# A nanobody against a Brevundimonas winged helix protein

The starting design was a 115-residue nanobody, modelled against a winged helix DNA-binding domain-containing protein from Brevundimonas. All structures and binding effects described here were computed, and none was measured.

Target sequence: MTAEPSVDPAFSHRLRTGVMAYLSTAEAADFTELALALAAPNNSLSSHLTRLETAGYIELRRGFLGRKPRTRVVLTVTGRAAWERYLGALG

Starting nanobody, numbered sequentially along the chain: EVQLVESGGGLVQAGESLRLSCAASGSVSSFVYSGWYRQPPGKQREGVAAIFSPGIINYAESVKGRFAISKANAKNTVYLQMNSLRPEDTAVYYCKVIQRKRSYWGQGTQVTVSS

Folding the sequences together gives this model.
Amino acid sequence: MTAEPSVDPAFSHRLRTGVMAYLSTAEAADFTELALALAAPNNSLSSHLTRLETAGYIELRRGFLGRKPRTRVVLTVTGRAAWERYLGALG
Amino acid sequence: EVQLVESGGGLVQAGESLRLSCAASGSVSSFVYSGWYRQPPGKQREGVAAIFSPGIINYAESVKGRFAISKANAKNTVYLQMNSLRPEDTAVYYCKVIQRKRSYWGQGTQVTVSS
Repeated sequence: MTAEPSVDPAFSHRLRTGVMAYLSTAEAADFTELALALAAPNNSLSSHLTRLETAGYIELRRGFLGRKPRTRVVLTVTGRAAWERYLGALG
Repeated sequence: EVQLVESGGGLVQAGESLRLSCAASGSVSSFVYSGWYRQPPGKQREGVAAIFSPGIINYAESVKGRFAISKANAKNTVYLQMNSLRPEDTAVYYCKVIQRKRSYWGQGTQVTVSS
């Protein structure tokens, strides 16, 4: 059996692949929505989102909904392409 | 267009197990997201477990090691196996699935764990 090529380091953690899987369907989500959907602690999710943002796979759009702070997490074109390559390598 | 029905809830003693089922019917195709949420009495709904295509699974820290999410694609059913139940697991449990960018929710099933 031929070994797979090295997998994208951004996808070496279940929470980051969960974020990408969710966004591949939704395209964008509020931080709170993602945390609930992934059953993830806020500080852990925030750390992993930063790593995905550094890779260029998501954008974090900080703003307000009314007077409340709101962070919207948006899948980038580069991130969608990287996710689709990852899924293809899995098989 | 998709209907979800949860079952398997009930009253149990602490330390016992339950298995929840969420059966999908209607115009069902493959789900890219299946998740379980719960709403404890007087509290906000919280995420419990999620399974994503192609099989990525995440759990809330409070249930890790005790609960297991799974799905049977041939039956269009999502399961939550709940072991070592505690009184703080008492809640209404809801399933949620996403198909073709639309979210569908079940009606909820009550789980009550007495000490």

The nanobody sat against a largely helical surface. In CDR1, Val32 rested on target Thr25, while Tyr33 lay against target Tyr22 and Ala37 and hydrogen-bonded to the Ala37 backbone. Framework Tyr37 covered target Leu36 and Ala37. From CDR2, Phe52 spanned target Gly18, Ala21, Tyr22 and Leu38, Pro54 met Leu87, and Ile56 reached Thr17 and Trp83. From CDR3, Ile98 contacted target Tyr22 and Thr25, and Lys101 lay along Thr25 and formed a salt bridge with Glu27.

## Round 1: Tyr59→Val

Computed binding was essentially unchanged by Tyr59→Val in CDR2, so the starting design remained the running best. Tyrosine had only grazed Ala39 in a target loop, and the smaller valine did the same, suggesting that the ring contributed little. Elsewhere, binder Ile56 lost its contact with target Trp83 at no evident cost.

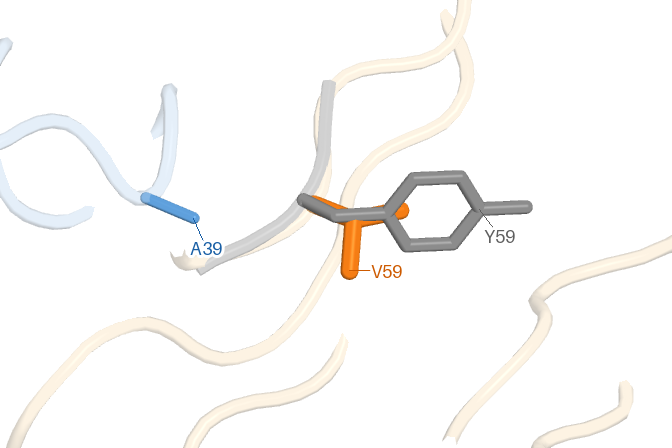
Tyr59→Val beside target Ala39, with the old side chain in gray, the new one in orange and target residues in blue. These views use one predicted model apiece and draw its polar contacts as dashes; some don't hold up in repeat predictions, and the text doesn't count them.

## Round 2: Arg100→Asn

Arg100→Asn in CDR3 was predicted to be harmless but no improvement, and it was not kept. Neither the long, charged arginine nor the short, neutral asparagine made lasting contact with the target, which probably explains the indifference.

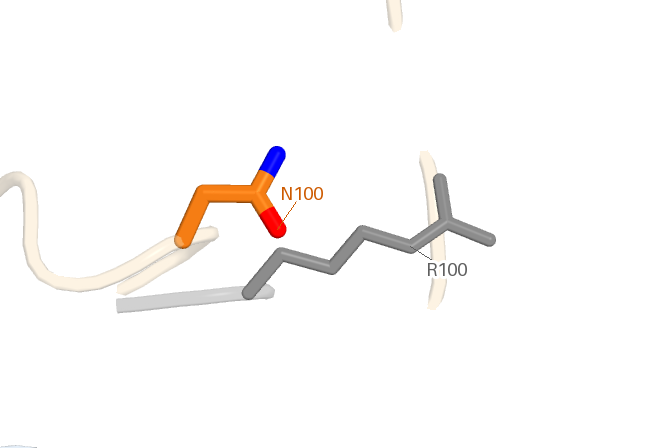
Arg100→Asn, with no target residue near enough to be drawn.

## Round 3: Ile98→His

With Ile98→His in CDR3, predicted affinity stayed about level, and isoleucine was retained. Histidine preserved the contact with target Tyr22 and exchanged packing against Thr25 for a hydrogen bond to it. Meanwhile binder Pro54 picked up target Leu90, and Ile56 let go of Trp83. Threonine offers both a methyl and a hydroxyl, so it can plausibly suit either a nonpolar or a polar neighbour.

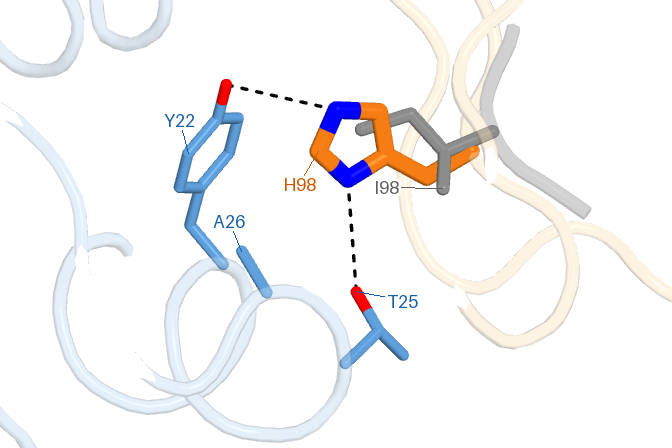
Ile98→His with target Tyr22, Thr25 and Ala26.

## Round 4: Tyr33→Phe

Tyr33→Phe in CDR1 was predicted to weaken binding and was discarded. Tyrosine had fitted against target Tyr22 and Ala37 while hydrogen-bonding to the Ala37 backbone. The variant could not be placed with confidence, leaving its contacts unknown. Since phenylalanine lacks only the hydroxyl, that hydrogen bond was probably an important anchor.

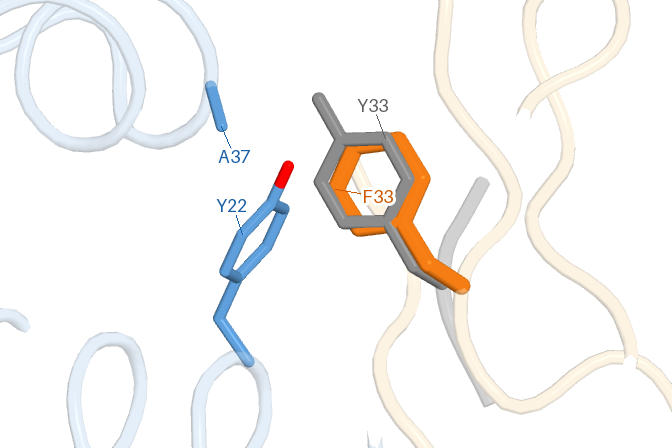
Tyr33→Phe with target Tyr22 and Ala37.

## Round 5: Tyr33→Val

Computed binding went down with Tyr33→Val, and the running best stood. No reliable binding arrangement emerged. Valine has neither a ring to lay against target Tyr22 nor a hydroxyl to reach the Ala37 backbone, so hydrophobic character alone appeared insufficient here.

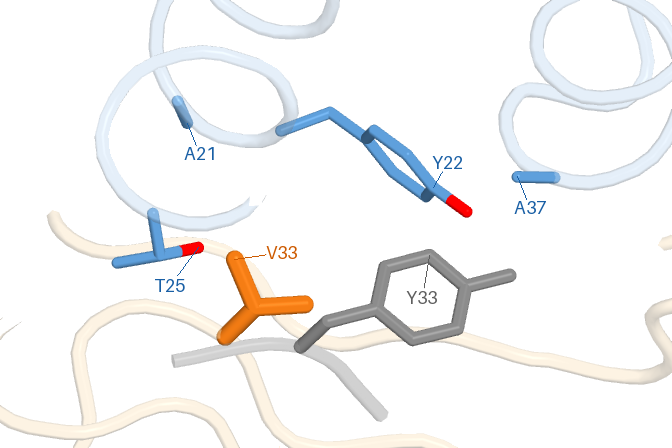
Tyr33→Val with target Ala21, Tyr22, Thr25 and Ala37.

## Round 6: Ile98→Lys

Ile98→Lys was expected to reduce affinity and was not adopted. The variant's position on the target was uncertain. Isoleucine and histidine had both fitted beside target Tyr22 and Thr25, so polarity as such was unlikely to be the problem. More plausibly, a long, flexible side chain with a full positive charge suited this uncharged patch poorly.

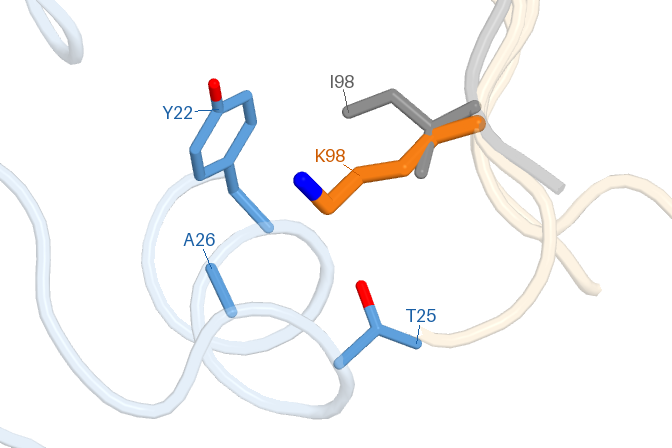
Ile98→Lys with target Tyr22, Thr25 and Ala26.

## Round 7: Phe52→Asp

Predicted affinity decreased with Phe52→Asp in CDR2, and the replacement was dropped. Phenylalanine had covered target Gly18, Ala21, Tyr22 and Leu38, whereas the aspartate variant found no dependable fit. The likely cost was removing a ring and pressing a carboxylate against a mostly nonpolar surface, with little to compensate it for shedding water.

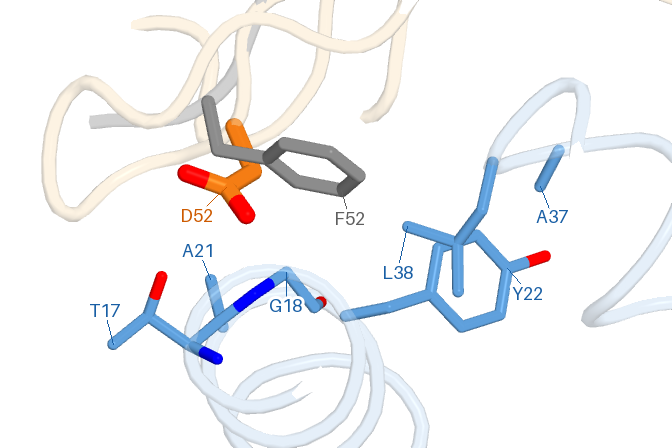
Phe52→Asp, with the variant laid onto the earlier design's pose, among target Thr17, Gly18, Ala21, Tyr22, Ala37 and Leu38.

## Round 8: Lys96→Val

Lys96→Val, at the base of CDR3, was predicted to be harmful, so lysine stayed. It had only brushed target Tyr22, yet the valine variant could not be docked convincingly. So light a contact does not explain the result, although lysine's reach or charge may have mattered for the target or for the loop's own shape.

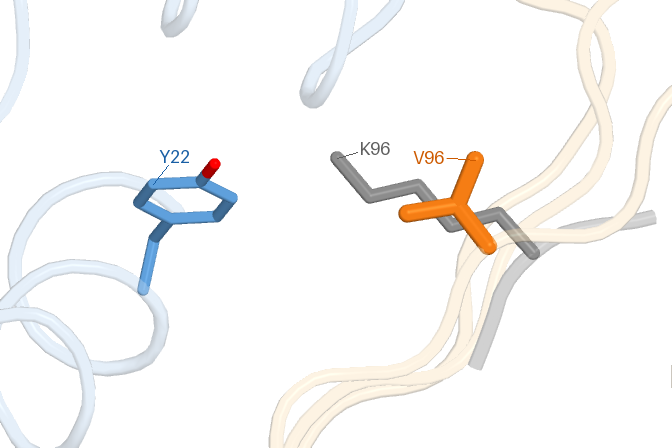
Lys96→Val near target Tyr22.

## Round 9: Ala50→Asp

Ala50→Asp in CDR2 was predicted to weaken binding and was set aside. Alanine had made only glancing contact with target Ala37, and the variant's placement was unreliable. Binder Tyr33 and Tyr37 also converged on that residue, so there may have been little room for a larger, charged group.

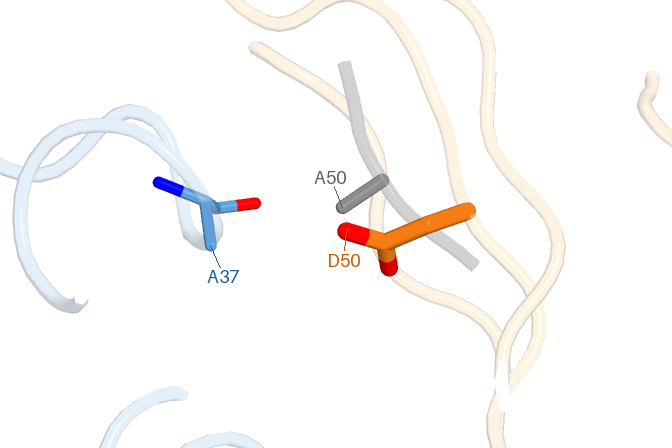
Ala50→Asp near target Ala37.

## Round 10: Tyr33→Arg

Computed binding fell with Tyr33→Arg, leaving the running best as it was. The model gave no trustworthy arrangement for the complex. Arginine is large and can donate hydrogen bonds, but it apparently could not stand in for a rigid ring against target Tyr22 with a hydroxyl positioned at the Ala37 backbone.

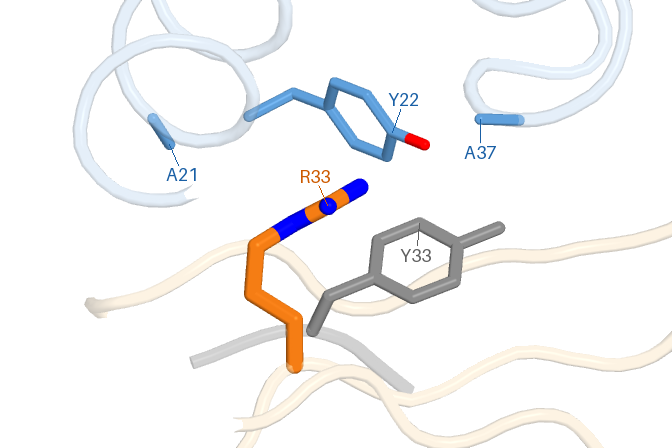
Tyr33→Arg, with the variant laid onto the earlier design's pose, near target Ala21, Tyr22 and Ala37.

## Round 11: Lys101→Ile

Lys101→Ile in CDR3 was expected to reduce affinity and was not kept. Lysine had lain along target Thr25 and paired with Glu27, while the variant had no well-defined placement. Isoleucine cannot form that salt bridge, but it also brings branched, nonpolar bulk close to the backbone, and this round alone could not separate the two effects.

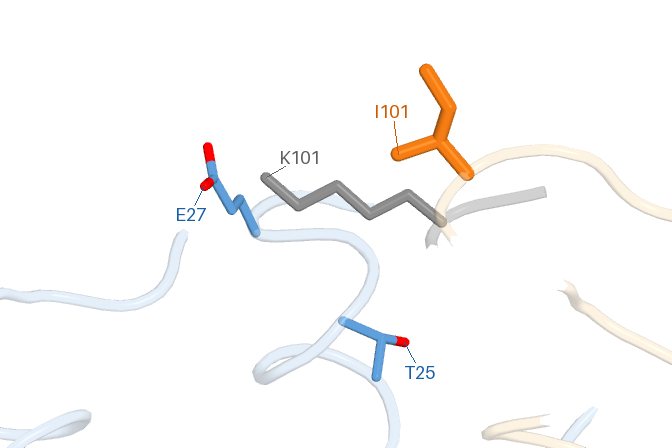
Lys101→Ile with target Thr25 and Glu27.

## Round 12: Lys101→Ala

Lys101→Ala left predicted affinity about where it was, and the running best did not change. Alanine merely skimmed target Thr25 and Ala26, the salt bridge to Glu27 was gone, and binder Ile56 lost touch with Trp83. The salt bridge therefore looked dispensable, and isoleucine's penalty more likely came from its shape or hydrophobic bulk.

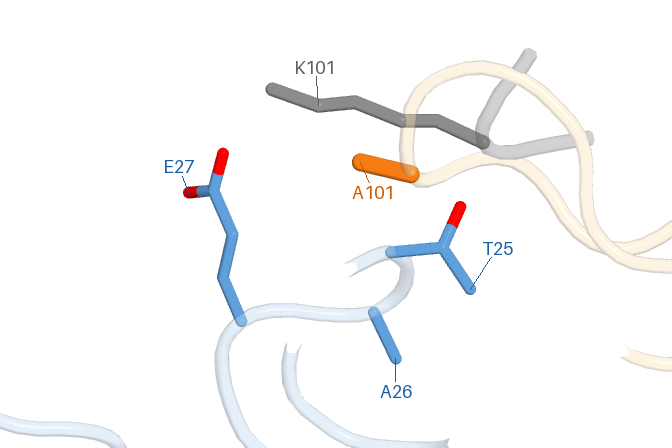
Lys101→Ala with target Thr25, Ala26 and Glu27.

## Round 13: Ser53→Asp

Computed binding went up with Ser53→Asp in CDR2, and this variant became the running best. Serine and aspartate each made only marginal contact with target Ala21, so the contacts do not account for the gain. Aspartate often stabilizes turns through local hydrogen bonds, but such an effect here remains conjecture.

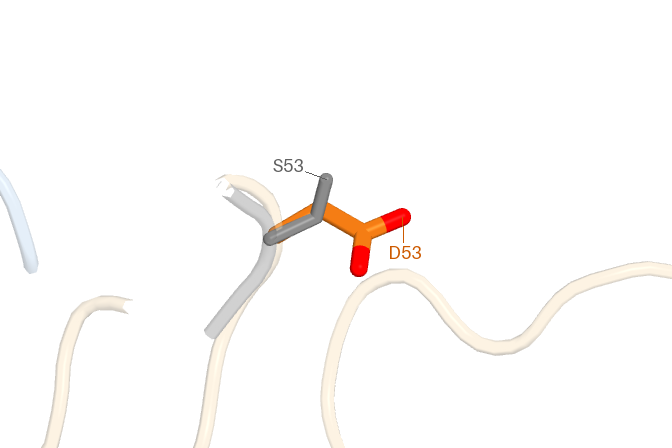
Ser53→Asp, with no target residue within drawing range.

## Round 14: Pro54→Tyr

Pro54→Tyr in CDR2 was predicted to strengthen binding and joined Asp53 in the running best. Proline had met only target Leu87, whereas tyrosine reached Ala21, Trp83 and Leu87. The larger side chain probably covered more of this hydrophobic patch, bridging helical stretches far apart in the target's sequence.

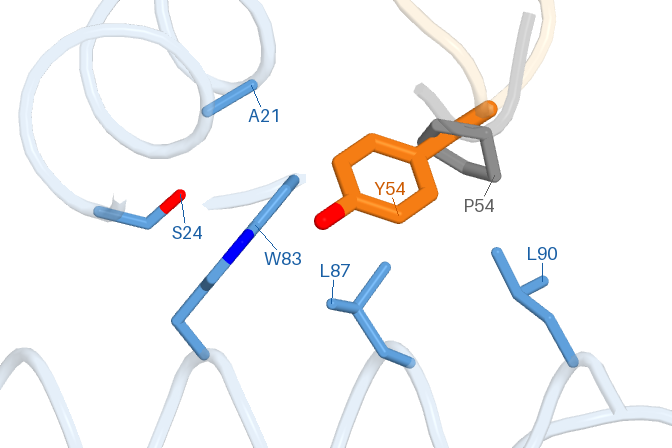
Pro54→Tyr with target Ala21, Ser24, Trp83, Leu87 and Leu90.

## Round 15: Tyr54→Phe

Predicted affinity decreased with Tyr54→Phe, so tyrosine was retained. Phenylalanine still lay against target Trp83 and Leu87 but no longer reached Ala21. The hydroxyl thus seemed to contribute, perhaps through extra reach or by orienting the ring, although no hydrogen bond from it to the target was seen.

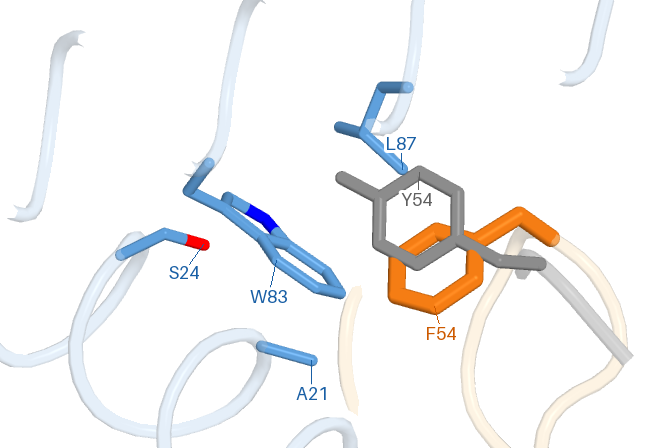
Tyr54→Phe with target Ala21, Ser24, Trp83 and Leu87.

## Round 16: Phe52→His

Phe52→His was expected to enhance affinity greatly and was carried forward with Asp53 and Tyr54. Histidine kept the contacts with target Ala21 and Tyr22 but gave up Gly18 and Leu38. Binder Asn58 now settled against Leu38 and hydrogen-bonded to the backbone of target Arg14. At the same time, binder Tyr54 lost Ala21 and Trp83, and Ile98 lost Thr25.

The smaller ring may have let CDR2 reseat and bring Asn58 into play. Unlike aspartate, histidine could do so while remaining aromatic and largely uncharged.

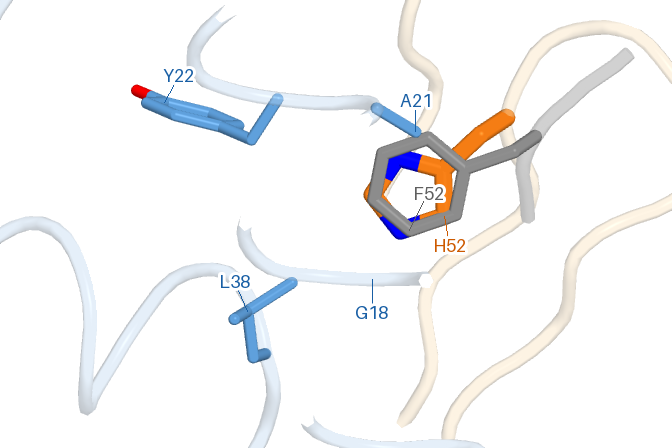
Phe52→His with target Gly18, Ala21, Tyr22 and Leu38.

## Round 17: Tyr59→Ile

Tyr59→Ile made no appreciable difference to computed binding and was not adopted. Isoleucine, like tyrosine and valine, only skirted target Ala39. This position seemed to lie at the rim of the interface, where side-chain size mattered little.

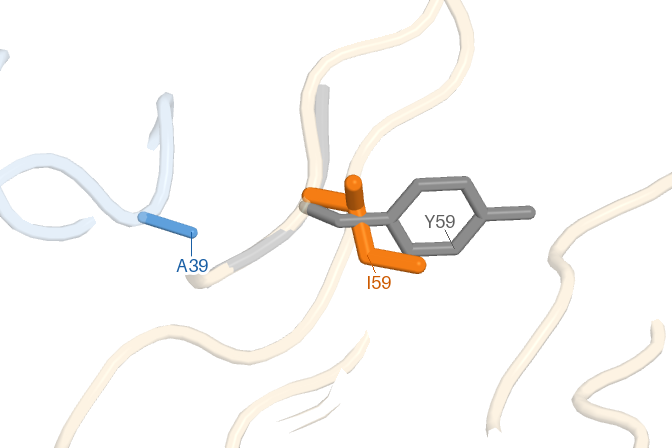
Tyr59→Ile beside target Ala39.

## Round 18: Lys96→Asn

Computed binding went down sharply with Lys96→Asn, and the running best was kept. By this stage lysine was hydrogen-bonded to target Tyr22. Asparagine made no stable contact with the target, and the nanobody adopted a different pose. Together with the valine result, this suggested a need for lysine's length and amino group, which a short polar side chain could not supply.

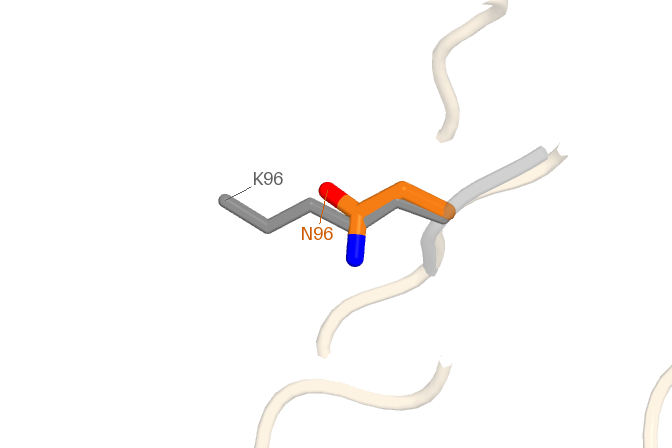
Lys96→Asn, with the old binder laid onto the new pose and no target residue close enough to be drawn.

## The overall best design

The best design came from round 16 and carried Phe52→His/Ser53→Asp/Pro54→Tyr, three adjacent replacements in CDR2. Its predicted binding was far stronger than that of the starting design, and its interface was modelled with confidence.

Final nanobody: EVQLVESGGGLVQAGESLRLSCAASGSVSSFVYSGWYRQPPGKQREGVAAIHDYGIINYAESVKGRFAISKANAKNTVYLQMNSLRPEDTAVYYCKVIQRKRSYWGQGTQVTVSS

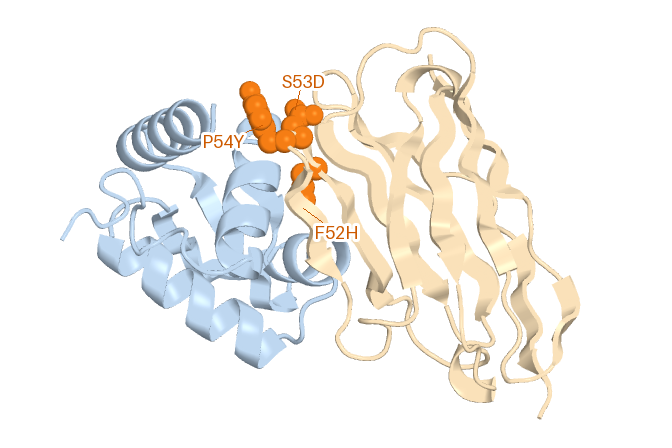
The whole final complex, with the target in pale blue, the binder in pale orange and the side chains that differ from the start as orange spheres.

## What this target wants from a binder

The predictions favor an interface centred on target Tyr22, surrounded by binder Tyr33, His52, Lys96 and Ile98. Position 33 called for tyrosine, probably for both its ring and its hydrogen bond to the target Ala37 backbone. Position 96 called for lysine, long enough to hydrogen-bond to Tyr22. At 52, the small histidine ring was favored over phenylalanine, and it came with new contacts from binder Asn58 to target Arg14 and Leu38. Position 98 accepted isoleucine or histidine.

Around that centre, the predictions favor tyrosine at binder position 54, against target Leu87, and aspartate at 53, for reasons the contacts leave open. Binder Val32, Tyr37 and Ile56 supplied further packing against target Thr25, Leu36 and Ala37, and Thr17 and Trp83, respectively, but were never varied. Binder positions 59 and 100 tolerated the replacements tried, and the salt bridge to target Glu27 appeared optional.

The predictions argue against new charges on the uncharged centre of the site, as with aspartate at binder positions 50 or 52, arginine at 33 and lysine at 98. They also disfavor removing the hydroxyl from Tyr33 or Tyr54, shortening Lys96, and placing isoleucine at 101.